Fitting a helical minibinder to a Bacillus DUF2513 protein

A surface that mixes oily and charged side chains sets a binder two chemical tasks: cover the hydrophobic groups, and leave the polar ones either a partner or access to water. The largely helical site considered here, on a DUF2513 domain-containing protein from Bacillus, poses both. Every structure and outcome below is computed, and nothing has been measured.

The target sequence, possibly one domain of the protein: MKLNQDCVRNLLLTIEENLSYPGRLTLQELKDSPRLKDFSEKDIIYTMDTLADAGHIELTFPSLGKNVSRMTFNGHSLLDNIRDDKIWAETKNAAAKVAGASFAVLSDIAAEFIKKKVGLS

The starting binder, 66 residues forming two helices: VSSERRAKIRLIRAIIHWLTIILAERRRQRRERREEGGEEEEEEKREEEALYRLLAAAETLLAQLQ

The two are predicted to dock like this:
């Protein structure tokens, strides 16, 4: 299963717009939301799990399912940086290069970051 | 100019977050394969190490721009 990049951004936007204080968002509420209705349940669940593992959201697991309980500081930081459509497009381009990349390509990208470090002085 | 610098900082922060997400995804996938009895490939280990190095390089670049 692979992470859907647009599902990540749309899930974070949905949480920001709909998670009450205090409160939680159920999986069904997420599936029915305007930003997520076109994504499969599997994509939404995978995105929830992956973002939770990465520390961007917190989940709770009542006997009836899986809920988003909170967006963390790191989740807010990510959303703030990708909310802009231009930055998001550039982020997706960079992520695509990394996600499918071989060891050699990843090493070349790391070397490029080092070169930019030298050229910034 | 300061607007160009701020845009670069935002992009690098987004890339750092995304690398963290990719690493978390790979760790989950590896955990699931172990639970199903699968074996871990040497090339996957090398790719994960390269991702950690890239993350470290991006964090260093961000610190220099801030």

Trial 1 makes the change R26Q in the binder's first helix, where Arg26 only grazes the target's Ala99. Predicted binding is reduced, and the variant has no reliable placement on the target. So faint a contact does not explain the loss.

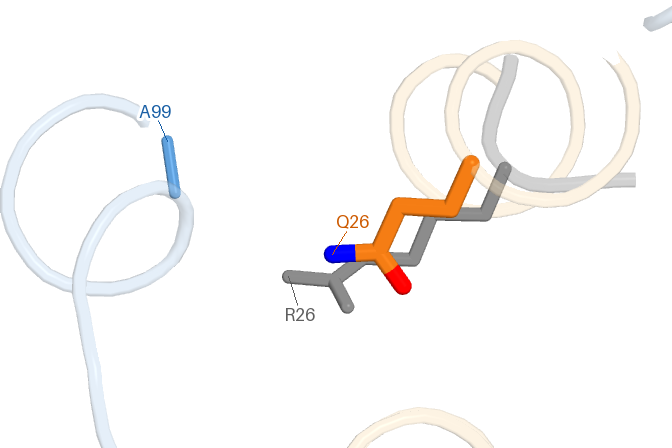
R26Q beside target Ala99, with the old side chain in gray, the new one in orange and the target in blue. The close-ups each come from a single predicted structure, whose polar contacts are dashed; some don't hold up in repeat predictions, and the text doesn't count them.

Trial 2 tries E47W+L54N in the second helix. Binder Glu47 rests against target Phe103, and Leu54 against target Ile109, Ala110 and Phe113. The modelled interaction gets weaker, with no dependable pose. A polar asparagine probably suits that oily patch poorly, though the bulky tryptophan could also be responsible.

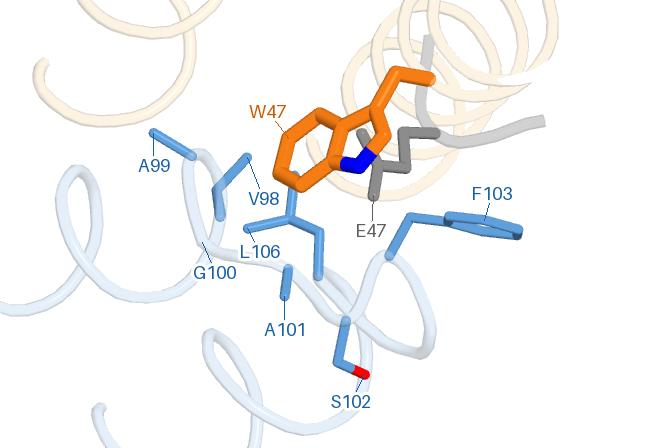
E47W with the target stretch from Val98 to Phe103, and Leu106.

Trial 3, A14L+L19F, enlarges two first-helix residues that touch target Thr91 and Val98, respectively. The pair is predicted to be harmful, and the binder's position becomes uncertain. Crowding at either site is a plausible cause.

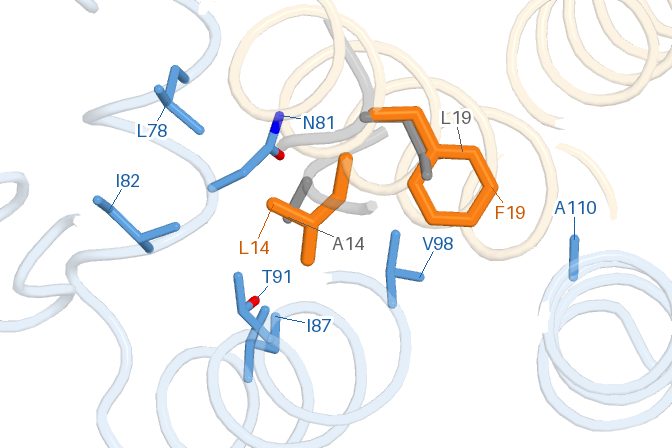
A14L+L19F among target residues including Ile87, Thr91 and Val98.

Trial 4 is V1S+H17S. Binder Val1 has no lasting target contact, while His17, in the first helix, hydrogen-bonds to target His56 and Ser77 and lies against Asn74 and Leu78. The variant is inferior by the score and cannot be placed with confidence. Serine is probably too short to replace the histidine ring, although that change is not tested alone.

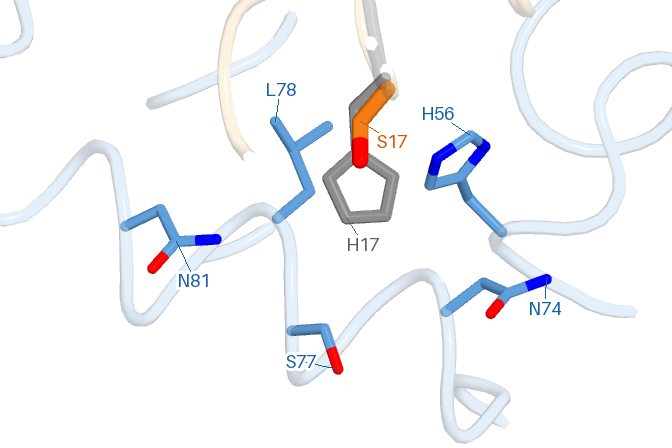
H17S with target His56, Asn74, Ser77, Leu78 and Asn81.

Trial 5 puts G38T in the binder's connecting loop, where the glycine makes no regular contact with the target. Predicted binding is unchanged. Threonine finds no partner either, and the starting sequence remains the best design so far.

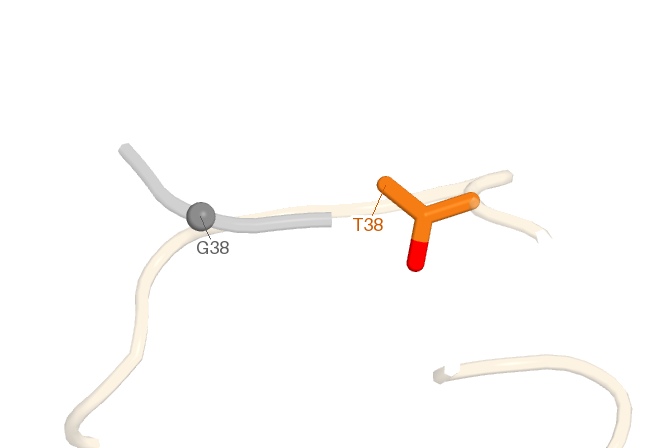
G38T, with the old binder laid onto the new pose and no target residue near enough to draw.

Trial 6, A7R, replaces a first-helix alanine that just brushes target Ile87. The modelled interaction gets stronger, and the change is carried forward. Arg7 lies along target Lys86 and Ile87 and forms a salt bridge with Glu90. Its length apparently lets it reach surface and charge that alanine cannot.

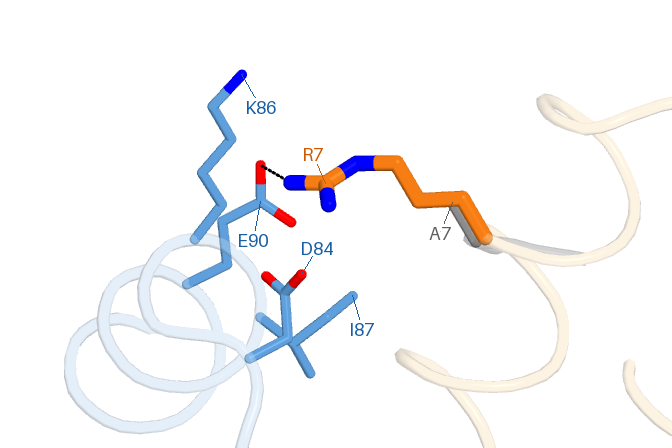
A7R with target Asp84, Lys86, Ile87 and Glu90.

Trial 7 applies H17V+R28V to the first helix. His17 has its hydrogen bonds to target His56 and Ser77, while Arg28 touches target Asp49 and forms a salt bridge with Asp53. Predicted binding is sharply reduced, and no trustworthy pose emerges. Valine can supply neither polar interaction and is a modest helix former, so either change may be costly.

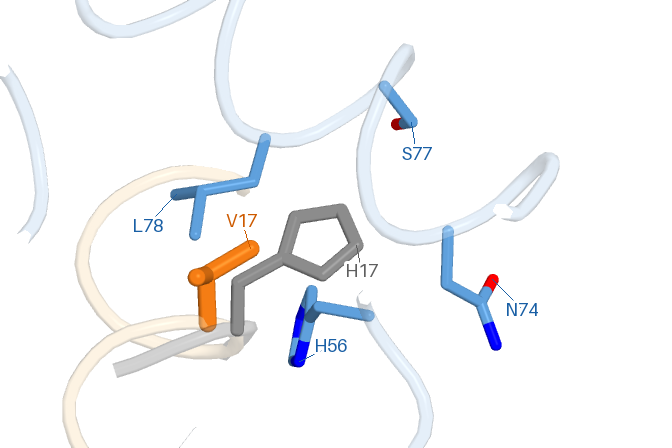
H17V laid onto the earlier design's pose, with target His56, Asn74, Ser77 and Leu78.

Trial 8 makes I15F, at a first-helix isoleucine touching target Ala94 and Phe113. This is predicted to be helpful and is kept. Phe15 retains both neighbors and adds target Val98, suggesting that the ring fills this hydrophobic space more completely.

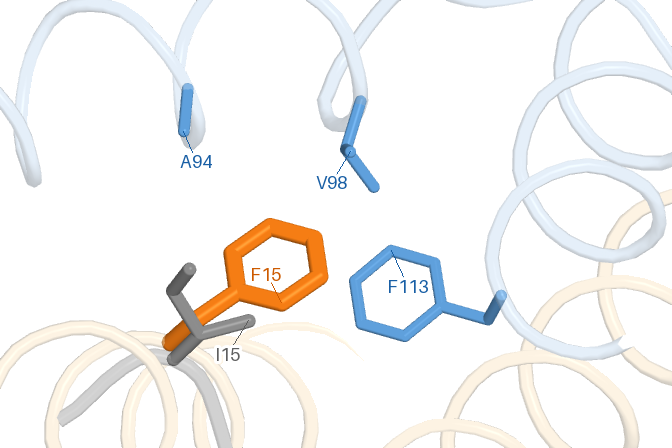
I15F with target Ala94, Val98 and Phe113.

Trial 9 is T20I+L55K. Thr20, in the first helix, skims target Ala54 and His56; Leu55, in the second, has no consistent target contact. Predicted binding is improved, and both changes join the best design so far. Ile20 settles against target Ala54, while Lys55 stays off the interface. Better hydrophobic contact is a likely reason, but lysine may also suit an exposed position, and the two effects cannot be separated.

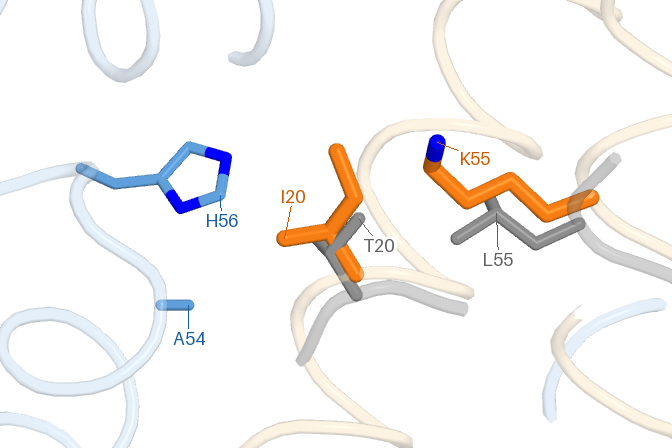
T20I+L55K, shown with target Ala54 and His56.

Trial 10 introduces A50R in the second helix, where alanine sits against target Phe103 and Leu106. The modelled interaction gets much weaker. Arg50 still touches Phe103 and hydrogen-bonds to its backbone, but leaves Leu106. Binder Leu51 and Leu54 also lose target Leu106 and Ile109, respectively. Despite gains elsewhere, the long, charged side chain seems to disrupt a close hydrophobic fit.

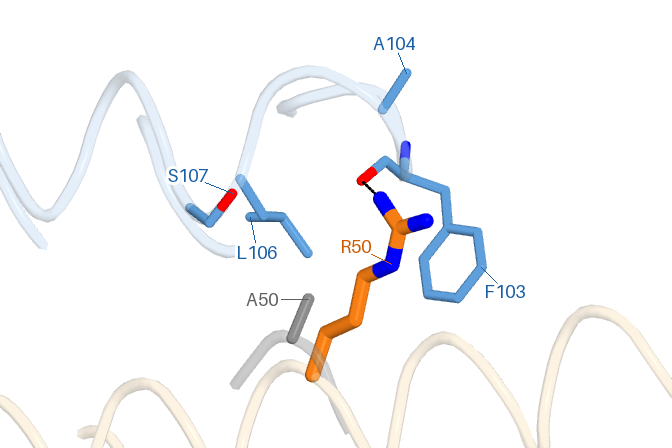
A50R with target Phe103, Ala104, Leu106 and Ser107.

Trial 11 tries I12T+R26Q in the first helix. Ile12 has no stable target partner, and Arg26 now lightly touches target Gly100 and Ala101. By the score, the result is far inferior. Thr12 meets target Phe113 and Val118, and Gln26 hydrogen-bonds to the backbone of target Ala101 and Phe103. However, the pose shifts, and binder Arg46, Glu47 and Ala50 lose contacts at target Ser102 and Phe103, which may outweigh the additions.

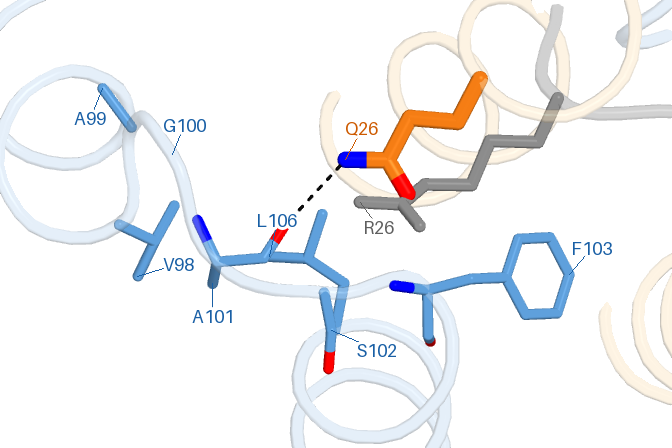
R26Q with target residues Val98 through Phe103, and Leu106.

Trial 12 is E47L+L54E. Binder Glu47 lies against target Ser102 and Phe103, and Leu54 covers target Ile109, Ala110 and Phe113. Together the changes are predicted to be very harmful. Leu47 keeps Phe103, while Glu54 touches target Ser107 and Ala110, leaving Ile109 and Phe113. A charge is probably unwelcome on this oily patch. That would agree with trial 2, though both trials also alter binder position 47.

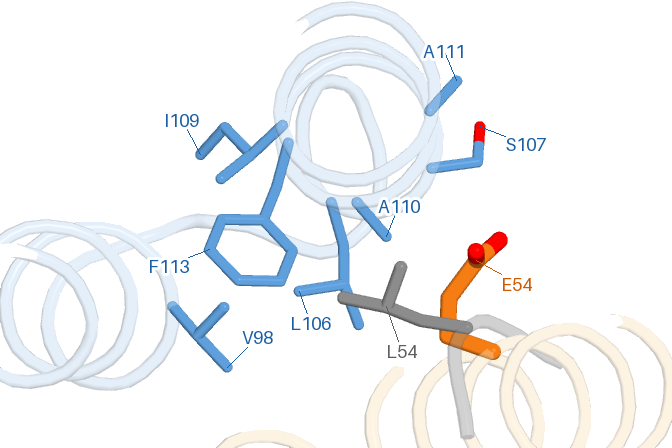
L54E among target residues including Ser107, Ile109, Ala110 and Phe113.

Trial 13 makes Q64E near the end of the second helix. Gln64 touches target Lys117 in the starting design but has no persistent contact in the best design so far. Predicted binding stays about level, and the change is not kept. Glutamate forms no lasting salt bridge or other contact.

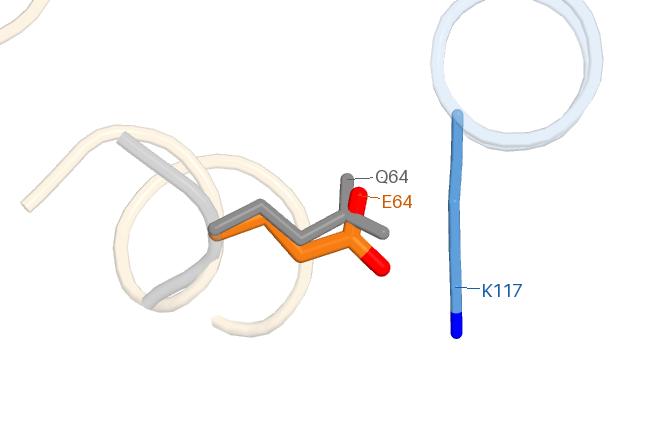
Q64E with target Lys117.

Trial 14, E43Y, replaces a second-helix glutamate at the fringe of target Phe103. It is predicted to be harmless but is not adopted. Tyr43 makes no steady contact, so the ring appears to add nothing to the interface.

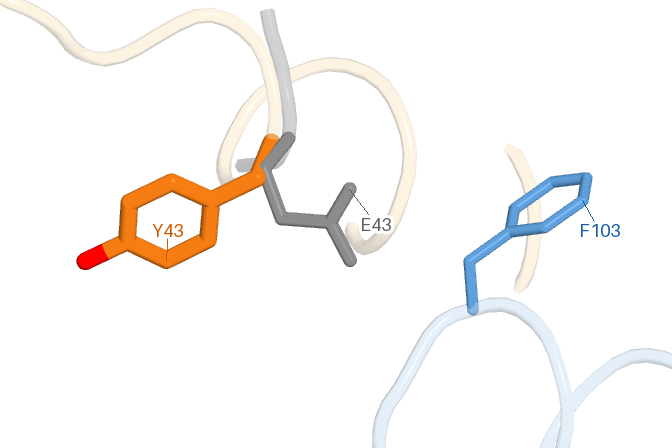
E43Y with target Phe103.

Trial 15 tests L51N, where the binder's second-helix leucine meets target Leu106. Predicted binding is greatly reduced. Asn51 touches target Phe103 instead, and binder Arg46, Glu47 and Ala50 lose contacts while the first helix gains some. Removing a hydrophobic support seems to unseat the second helix.

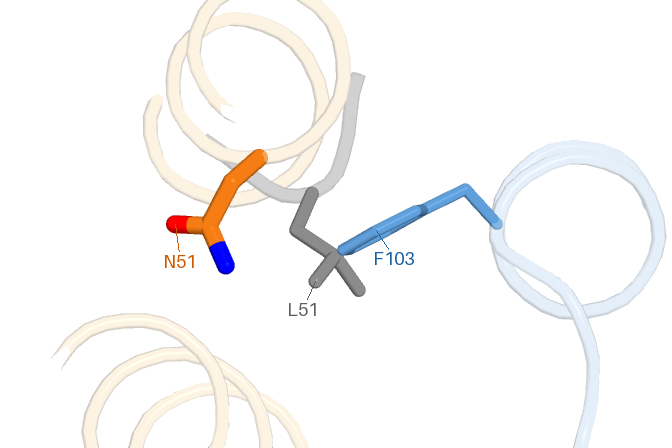
L51N with target Phe103, the old binder laid onto the new pose.

Trial 16 makes E25M in the first helix. Glu25 hydrogen-bonds to target Tyr46 and the backbone of target Leu3. The modelled interaction is about as strong as before, and glutamate stays. Met25 rests against target Leu3 and Thr50, so nonpolar contact may compensate for the lost hydrogen bonds.

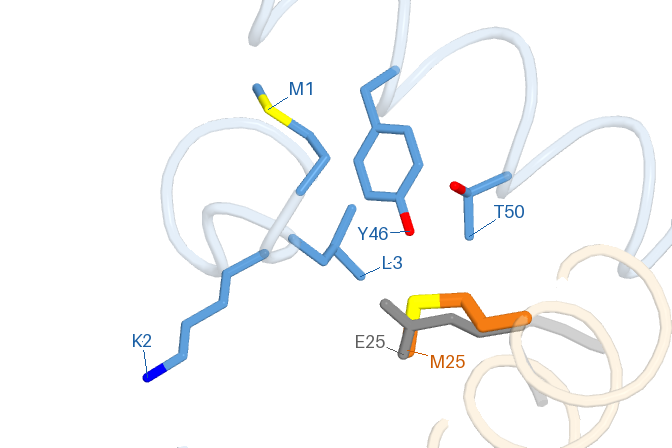
E25M with target Met1, Lys2, Leu3, Tyr46 and Thr50.

Trial 17, L51I, swaps the binder leucine beside target Leu106 for its isomer. The variant is inferior by the score and is set aside. Ile51 keeps Leu106 and adds target Val98, so the contacts do not explain the decline. Isoleucine branches closer to the backbone, which may suit this helix less well.

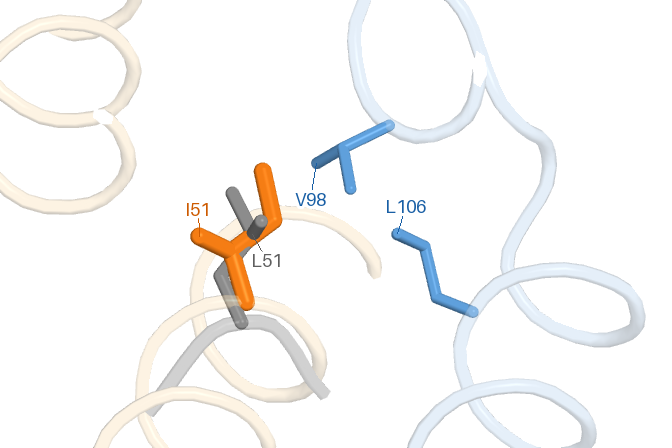
L51I with target Val98 and Leu106.

The best design overall comes from trial 9 and carries A7R+I15F+T20I+L55K. Its predicted binding is greatly improved over the start, and its interface is modelled with confidence.

The final sequence: VSSERRRKIRLIRAFIHWLIIILAERRRQRRERREEGGEEEEEEKREEEALYRLKAAAETLLAQLQ

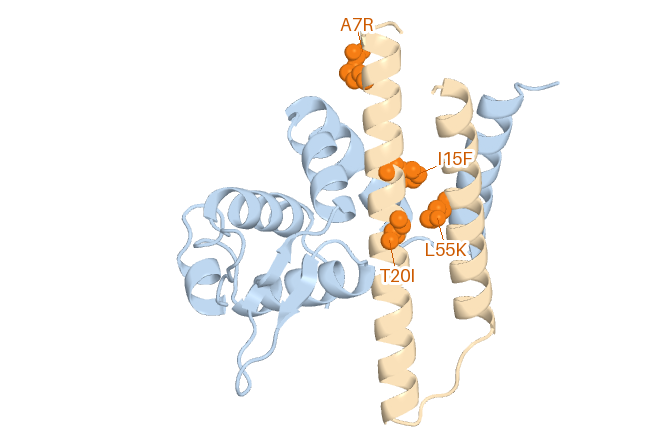
The final complex, with the target in pale blue, the binder in pale orange and the side chains of A7R+I15F+T20I+L55K as orange spheres.

The predictions favor a first helix that combines hydrophobic and polar contacts. Binder position 15 benefits from an aromatic ring against target Ala94, Val98 and Phe113. Position 7 favors arginine reaching target Ile87, although in the final model it lacks the Glu90 salt bridge and sits near the like charge of target Lys86. Binder Ile20 is favored in company with Lys55. Binder Trp18, never varied, lies against target Val8, Trp88 and Ala95. On the polar side, the models favor keeping binder His17 for target His56 and Ser77, and binder Arg28 for target Asp53, though the evidence comes from paired changes. Binder position 25 accepts glutamate or methionine, whereas enlarging positions 14 and 19 together is disfavored.

On the second helix, the predictions favor a close nonpolar fit to the target patch running from Phe103 to Phe113, with a small alanine at binder position 50 and leucines at 51 and, less certainly, 54. They argue against polar or charged side chains at these positions, even one that adds a hydrogen bond, and at position 51 they prefer leucine's shape to that of the similarly oily isoleucine.